Designing a Minibinder for an Actinomycete Nitroreductase

A protein surface that mixes exposed hydrocarbon with charged side chains poses a double problem: a partner must cover the nonpolar groups without stripping water from charges it cannot compensate. This site on a nitroreductase from Actinomycetes is such a surface, with an aromatic-rich helix and a largely nonpolar loop bordered by lysines and arginines. All structures and binding outcomes described here are computed predictions, and none was measured at the bench.

The target sequence is: MSELDRWTKMFNAFVGRLARAGISVTGARELETIGRKSGQPRTTPVNLMKVDGQPYLVAPRGQTDWVRNVRKNPEVKLRLGRRVETYTAVEVHGDAAVPVMRYYLKKWFWEVGAFFPEGVRAKSTDAEIAGIIPAHPVFKLQPSSPVE

The starting minibinder, 87 residues long, is: MSLKEKIKKFARLMIEKPDEAADYVIEKAKDPKFEDLAANIYDAFLDFKEDYEDEDLSSEDYLNIFAEYLYERAAGELKDFLKDFEQ

Co-folded model of the target and the binder:
């Protein structure tokens, strides 16, 4: 076993103990959107990812119900226990989404790789990553002003 | 002790005594200002491992390198997180 393999095993033990205590390295949150047909709140689990301090959501499965809801009404809430934060979700397109998608693939490909049949990886070119953005929408979360 | 020295000591704890390191995180994670810290530590390790997966270095060399990844990614959070670590 290489020294780095031993390091990986020990680090995974560290992460595993955090997970058993309810601490997620995934950024797991409950996302609340407004249903595009009903107007009622809808909830779904998501992984909040911060890049350079800015929060993002990536939709690995593509144009799901929550993506469609957000595109119609961009005001969303993220819940972690009792903590609730309100954001305006702004879809990021093209080259601007590439750094975010690259980081997402680096962090999550081991878990979500089945949703990325295009064969694109974190080490792929900017052009290759840009090519998959339409199939895997990216949203930047901006703090909302209070609604009157 | 400097922040870099504290980070190196904590990184060593993660690799040598992962349960003890995790318990320190679990206690501190009750404070919401540390809500992202575990994810940032994980990301630092992923970056470090990806960059050095083809190397064959000593544990001390890997430790110095990983500590720099932690510093670059999360120094601000780690400063507060490790304030009491040596006490």
């Amino acid at each position: 076993m290489s020294e780095l393999d031993r390091w990986t095993k020990m680090f995974n033990a560290f992460v595993g103990r955090l997970a058993r205590a309810g601490i997620s390295v995934t950024g797991a949150r409950e996302l609340e959107t407004i249903g595009r047909k009903s107007g009622q709140p809808r909830t779904t689990p998501v992984n909040l990812m911060k890049v350079d301090g800015q929060p993002y959501l990536v939709a690995p499965r593509g144009q799901t119900d929550w993506v469609r809801n957000v595109r119609k009404n961009p005001e969303v809430k993220l819940r972690l226990g009792r903590r609730v934060e309100t954001y305006t979700a702004v879809e990021v397109h093209g080259d601007a989404a590439v750094p975010v998608m690259r980081y997402y693939l680096k962090k999550w490909f081991w878990e979500v790789g089945a949703f990325f049949p295009e064969g694109v990886r974190a080490k792929s070119t900017d052009a290759e990553i840009a090519g998959i953005i339409p199939a895997h929408p990216v949203f930047k979360l901006q703090p909302s002003s209070p609604v009157e | 002790m400097s922040l870099k020295e504290k980070i190196k000591k904590f990184a060593r704890l993660m690799i040598e005594k992962p349960d003890e390191a995790a318990d320190y995180v679990i206690e501190k994670a009750k404070d919401p200002k540390f809500e992202d810290l575990a994810a940032n530590i994980y990301d630092a390790f992923l970056d470090f491992k990806e960059d050095y997966e083809d190397e064959d270095l000593s544990s001390e060399d890997y430790l110095n390198i990983f500590a720099e990844y932690l510093y670059e990614r999360a120094a601000g959070e780690l400063k507060d997180f490790l304030k009491d670590f040596e006490q």

Initially, the binder's four helices gather around target Trp7, Phe11 and Phe14. Its third helix also reaches target Val25 and offers carboxylates to target Arg29, Lys50, Arg83, Lys106 and Lys107. Each trial makes several simultaneous changes to the best design so far, and every change refers to a binder residue.

Trial 1 introduces p.Asp23Asn, p.Glu50Arg, p.Ser59Tyr and p.Arg73Asn, and predicted binding is essentially unchanged. At positions 23 and 50, salt bridges to target Arg17 and Lys106 give way to hydrogen bonds. Binder Tyr59 rests against target Trp7 in place of the serine's hydrogen bonds, while Asn73 lets go of target Tyr103. The old polar contacts seem replaceable, although gains could be masking losses. The starting design is retained.

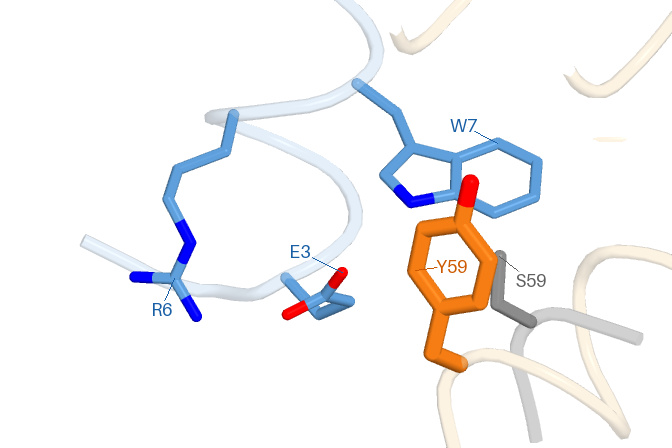
The p.Ser59Tyr change beside target Glu3, Arg6 and Trp7, with the old side chain in gray, the new one in orange and target residues in blue. Dashes in these pictures mark polar contacts in a single prediction; the discussion ignores those that don't recur across predictions.

Trial 2 combines p.Glu35Leu, p.Ala39Glu, p.Tyr62Lys and p.Arg73Glu, and comes out about level with the start. Where alanine met only target Val25, binder Glu39 adds a hydrogen bond to the backbone of target Gly27 and a salt bridge to Arg29. Binder Leu35 exchanges a salt bridge with target Arg83 for contact with Leu80. Binder Lys62 pairs with target Glu3 but leaves Leu4, and position 73 again loses target Tyr103. These exchanges may cancel, and none is kept.

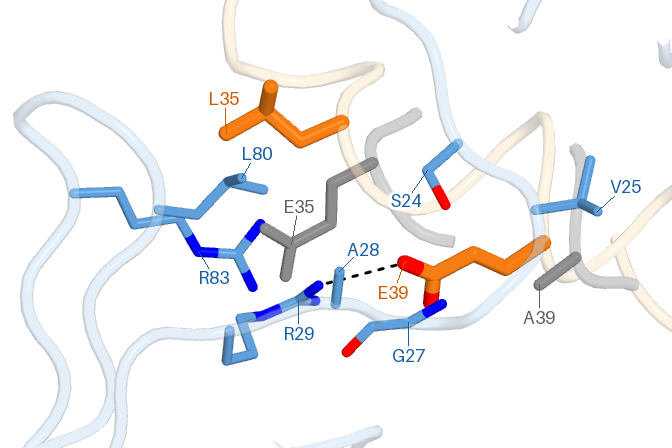
The p.Ala39Glu and p.Glu35Leu changes with target Val25, Gly27, Arg29, Leu80 and Arg83.

In trial 3, p.Ile15Val, p.Asp19Glu, p.Phe45Leu and p.Leu46Ala reduce predicted binding. Binder Phe45 spans target Trp7, Thr8 and Phe11, whereas leucine reaches only Phe11, and binder Ala46 falls short of target Lys107. Position 15 keeps its partners, and position 19 turns from target Arg17 to Arg20. Thinner packing along the third helix is a plausible cause.

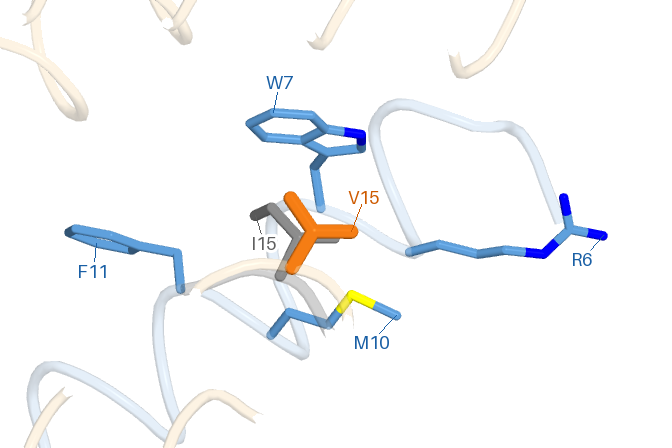
The p.Ile15Val change near target Trp7, Met10 and Phe11.

Trial 4 makes p.Met14Leu, p.Ile15Phe, p.Tyr52Gln and p.Arg73Lys, with no appreciable effect on predicted binding. Binder Leu14 covers target Phe11 and Phe14 as methionine did, and binder Phe15 holds target Trp7 while releasing Met10. Position 52 settles against target Leu4, and position 73 loses its hydrogen bond to target Tyr103. The first helix apparently tolerates some variety in hydrophobic shape. The start remains the best design so far.

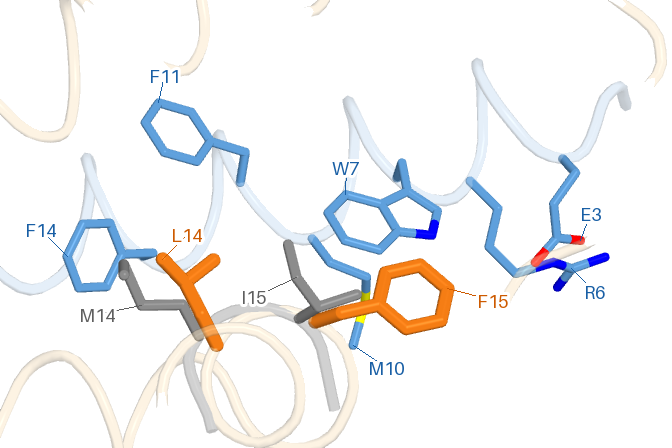
The p.Ile15Phe and p.Met14Leu changes with target Trp7, Met10, Phe11 and Phe14.

Trial 5 brings together p.Ala39Glu, p.Asn40Asp, p.Glu50Phe and p.Tyr62Ala, and comes out far ahead in the prediction. Binder Glu39 adds hydrogen bonds to target Ser24 and the Gly27 backbone, along with a salt bridge to Arg29. Position 40, previously unengaged, now pairs with target Lys50. Binder Phe50 gives up a salt bridge to lie against target Lys106, Ala122 and Lys123, a reasonable setting for a ring because much of a lysine side chain is hydrocarbon. Binder Ala62 keeps target Trp7 but withdraws from Glu3 and Leu4. Since p.Ala39Glu brings no net gain in trial 2, the accompanying changes probably matter. All four are carried forward.

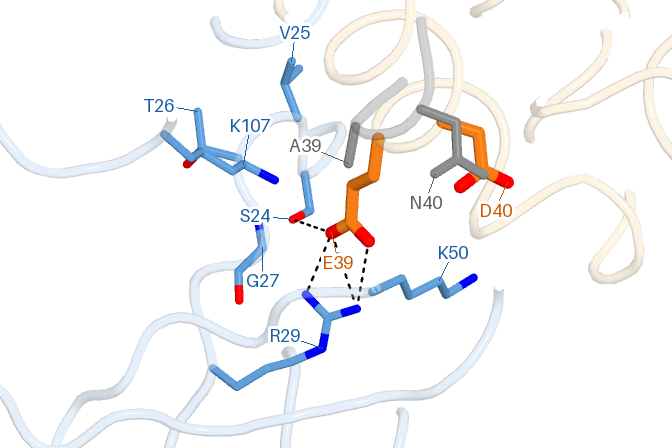
The p.Ala39Glu and p.Asn40Asp changes with target Ser24, Val25, Gly27, Arg29 and Lys50.

Trial 6 applies p.Ile15Val, p.Asp36Tyr, p.Phe50Ser and p.Glu53Asp to this new design and is disfavored by the calculation. Binder Tyr36 lies against target Arg29, Leu80 and Arg83, but forfeits the aspartate's salt bridges to target Lys50 and Arg83. Binder Ser50 retains only target Lys106, the shorter Asp53 no longer pairs with target Lys123, and Val15 leaves target Met10. Lost charge pairing and lost coverage may both contribute.

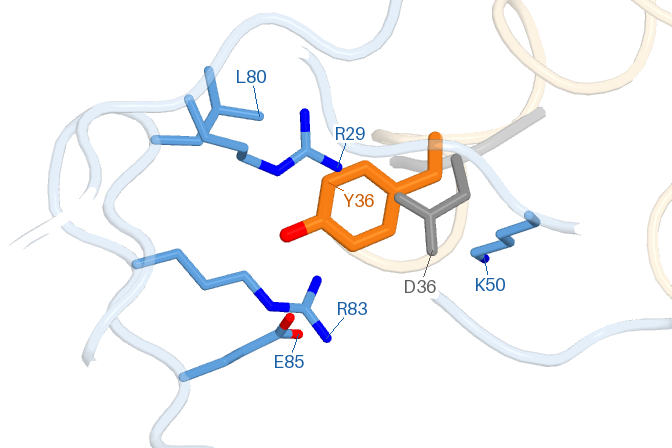
The p.Asp36Tyr change among target Arg29, Lys50, Leu80 and Arg83.

With p.Glu39Val, p.Tyr42His, p.Phe45Tyr and p.Arg73Tyr, trial 7 falls far behind in the prediction. Binder Val39 keeps target Val25 but cannot reproduce the glutamate's polar bonds. Binder His42 loses target Thr26 and Lys107, and position 73 only grazes target Tyr103. The new hydroxyl of binder Tyr45 bonds to target Thr8, which is apparently too little to offset the contacts lost around the target loop.

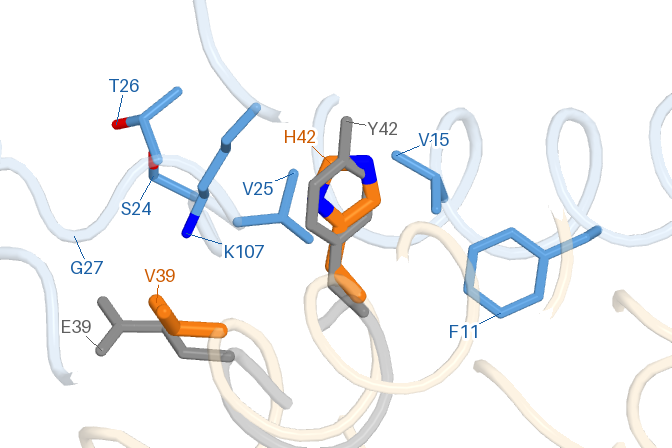
The p.Glu39Val and p.Tyr42His changes with target Phe11, Ser24, Val25, Thr26 and Gly27.

Trial 8 consists of p.Ala21Val, p.Asp47Val, p.Ser59Lys and p.Arg73Gly, which are predicted to destabilize the complex severely. Binder Val47 still touches target Tyr103 but lacks the aspartate's hydrogen bond to it and salt bridge to target Lys106. Hydrogen bonds from positions 59 and 73 also disappear. Although larger than alanine, binder Val21 makes poorer contact with target Phe14, and nearby binder Pro18 loses that ring too, suggesting that bulk displaces the second helix.

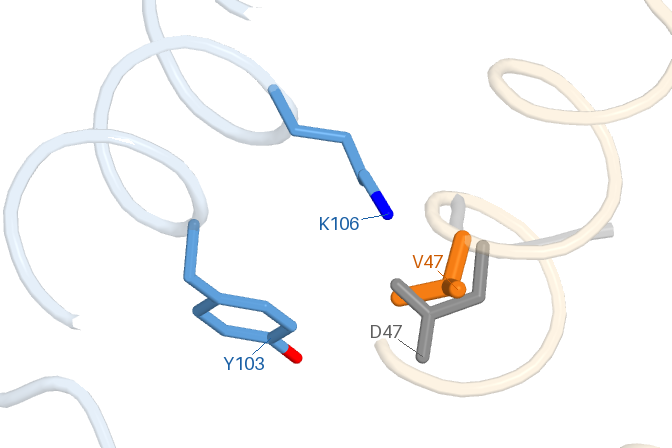
The p.Asp47Val change beside target Tyr103 and Lys106.

In trial 9, the changes are p.Ala22Phe, p.Glu35Gln, p.Asp43Phe and p.Ala62Ile, and predicted binding is reduced. Binder Phe43 and Ile62 touch more of the target than their predecessors, but positions 35 and 43 surrender salt bridges to target Arg83 and Lys107. Binder Phe22 reaches target Ala21 at the expense of Phe14, while binder Pro18 loses its packing. Again, the second helix may sit better with small side chains facing the target.

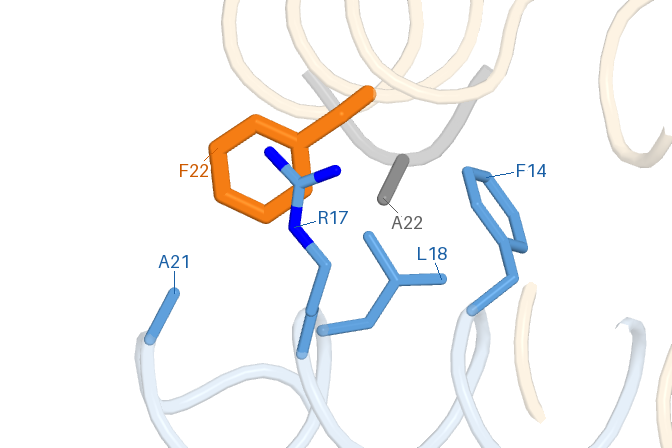
The p.Ala22Phe change with target Phe14, Arg17, Leu18 and Ala21.

Trial 10 introduces p.Pro18Ile, p.Lys49Tyr, p.Phe50Glu and p.Ser59His, and the calculation strongly disfavors it. No reliable bound arrangement emerges, so new contacts cannot explain the result. Beforehand, binder Pro18 nestles against target Met10, Ala13 and Phe14, and the other replaced residues also touch the target. Removing a proline near the start of a helix could alter both backbone and fit, but this is conjecture.

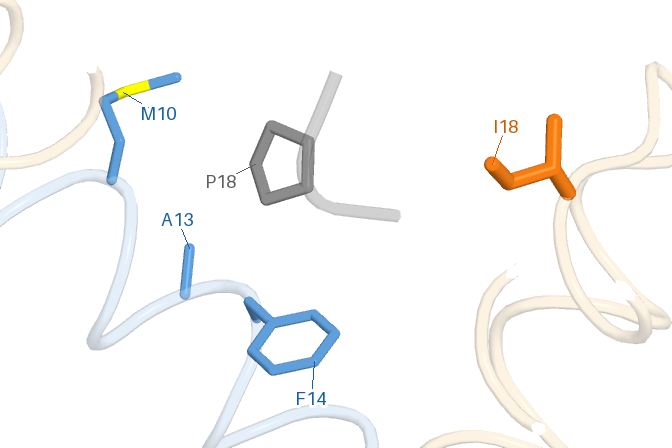
The p.Pro18Ile change, overlaid on the earlier design's pose, with target Met10, Ala13 and Phe14.

Trial 11 makes p.Ile41Tyr, p.Phe45Met, p.Leu46Tyr and p.Phe66Ile, sharply reducing predicted binding. Binder Ile41 sits against target Phe11 and Phe14, whereas tyrosine merely brushes Phe11. Binder Met45 loses target Thr8, Tyr46 loses target Lys106, and Ile66 still meets target Trp7. The fit around the target's aromatic rings seems to depend on shape as well as hydrophobicity.

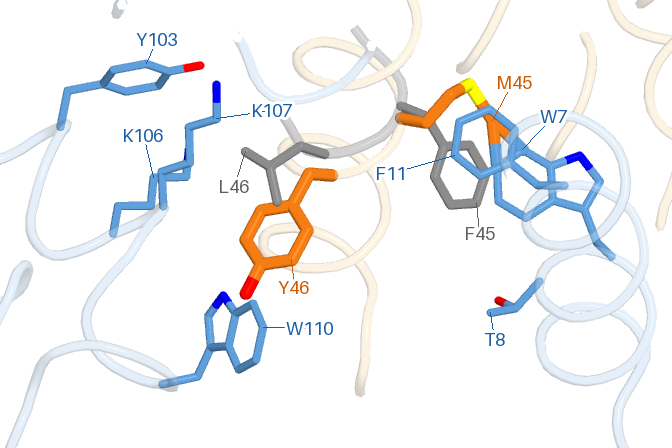
The p.Leu46Tyr and p.Phe45Met changes with target Trp7, Thr8, Phe11, Lys106 and Lys107.

Trial 12, comprising p.Glu16Ser, p.Ala38Ile, p.Phe48Met and p.Arg73Lys, comes out behind in the prediction. Binder Ile38 makes firmer contact than alanine with target Ile23 and Val25, binder Met48 preserves contact with target Leu4 and Trp7, and position 16 stays peripheral. Position 73 loses its hydrogen bond, and some packing lapses at binder positions 14, 15 and 22. The contacts point to no clear cause.

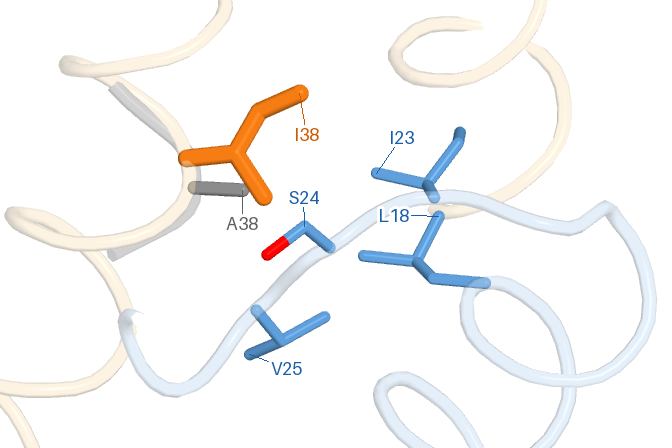
The p.Ala38Ile change near target Leu18, Ile23, Ser24 and Val25.

In trial 13, p.Val25Ala, p.Glu35Ile, p.Ala38Leu and p.Phe66Trp improve predicted binding. Binder Trp66 spans target Trp7 and Phe11, where phenylalanine met only Trp7. Binder Ile35 gives up the salt bridge to target Arg83, but lies against target Ile23 and Leu80 and removes a negative charge close to target Glu85. Binder Ala25 keeps target Phe14 while releasing Leu18, and binder Leu38 makes only glancing contacts. Broader nonpolar coverage and less repulsion are plausible reasons, though neither is isolated. All four changes enter the best design so far.

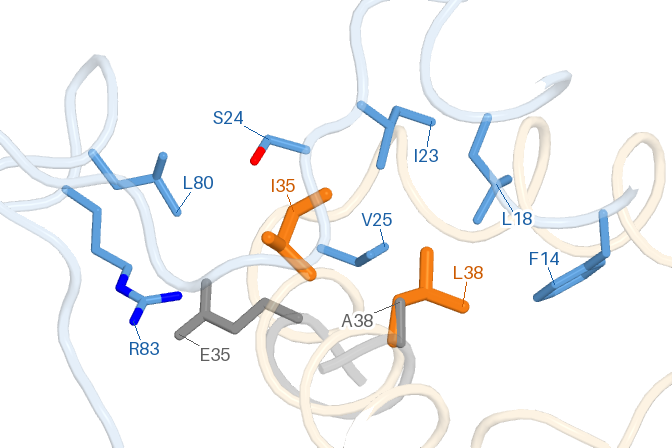
The p.Glu35Ile and p.Ala38Leu changes with target Leu18, Ile23, Val25, Leu80 and Arg83.

Trial 14 applies p.Ile35Leu, p.Leu57Gly, p.Ala62Tyr and p.Trp66Phe, which are predicted to destabilize the complex. Binder Leu35 retains target Ile23 but misses Leu80, and binder Phe66 no longer reaches target Phe11. Position 57 remains marginal, although glycine may loosen its loop. The restored binder Tyr62 regains target Glu3 and Leu4, a reminder that added contacts need not bring a net advantage.

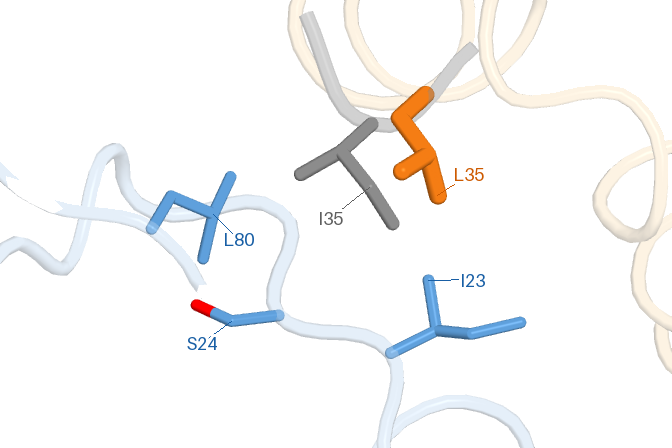
The p.Ile35Leu change beside target Ile23, Ser24 and Leu80.

Trial 15 combines p.Ile35Gln, p.Glu39Arg, p.Ala62Tyr and p.Glu86Asp, and predicted binding is greatly reduced. Binder Arg39 replaces a salt bridge with a positive charge near target Arg29 and Arg83, while the neighboring binder Asp36 and Asp40 also lose salt bridges. Binder Gln35 scarcely meets target Ile23, position 62 broadens its contacts as before, and position 86 stays off the interface. Repulsion is the likeliest explanation, perhaps compounded by lost packing.

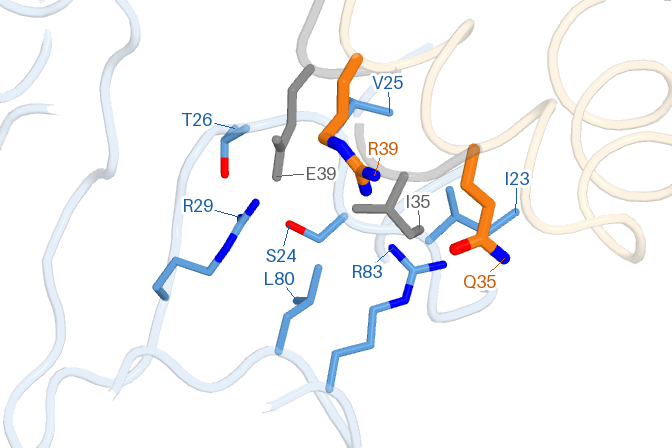
The p.Glu39Arg and p.Ile35Gln changes with target Ile23, Val25, Arg29, Leu80 and Arg83.

Trial 16 makes p.Met14Ile, p.Ala62Leu, p.Trp66Phe and p.Arg73Ala, a set the calculation disfavors. Binder Ile14 gains target Phe11, Leu62 gains target Glu3 and Leu4, and position 73 had little contact left to lose. However, binder Phe66 leaves target Phe11, and binder Ile35 slips from target Leu80. As in trial 14, a larger residue at 62 accompanies a smaller ring at 66, so their effects cannot be separated.

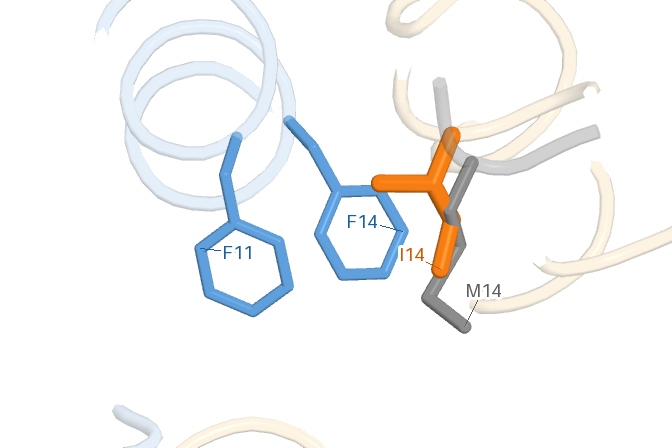
The p.Met14Ile change beside target Phe11 and Phe14.

The best design overall is that of trial 13, which comes out far ahead of the start and has a confidently predicted interface. It carries p.Ala39Glu, p.Asn40Asp, p.Glu50Phe and p.Tyr62Ala from trial 5, together with p.Val25Ala, p.Glu35Ile, p.Ala38Leu and p.Phe66Trp.

Its sequence is: MSLKEKIKKFARLMIEKPDEAADYAIEKAKDPKFIDLLEDIYDAFLDFKFDYEDEDLSSEDALNIWAEYLYERAAGELKDFLKDFEQ

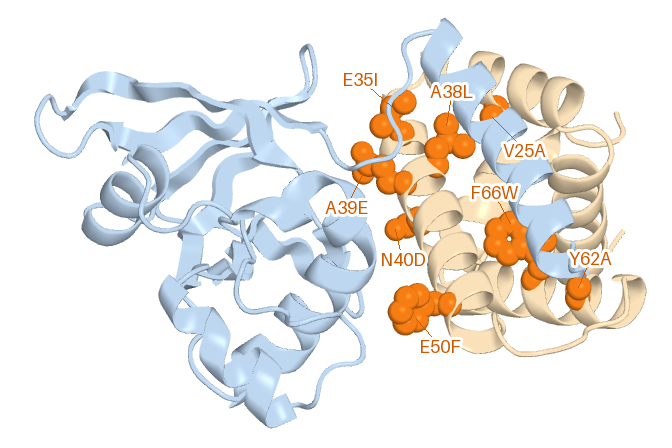
The whole final complex, with the target in pale blue, the binder in pale orange and side chains that differ from the start as orange spheres.

The predictions favor a closely fitted hydrophobic center with an acidic flank, although each positional preference is inferred from grouped changes. In the center, binder Ile41 and the aromatic Tyr42, Phe45, Phe48 and Trp66 cover the face around target Trp7 and Phe11, while compact binder Pro18, Ala21 and Ala22 accommodate target Phe14. On the flank, carboxylates at binder positions 36, 39, 40, 43 and 47 meet target Arg29, Lys50, Arg83, Lys106 and Lys107. At the edges, the favored design places a branched nonpolar residue at 35 against target Ile23 and Leu80, a ring at 50 against target Lys106 and Lys123, and alanine at 62 beside target Trp7.

The calculations disfavor combinations that put positive charge at 39, remove the flank's carboxylates, enlarge 21 or 22, replace the proline at 18, or shrink the rings at 45, 50 and 66. Above all, they favor side chains matched to the local shape and charge over those that simply touch more of the target.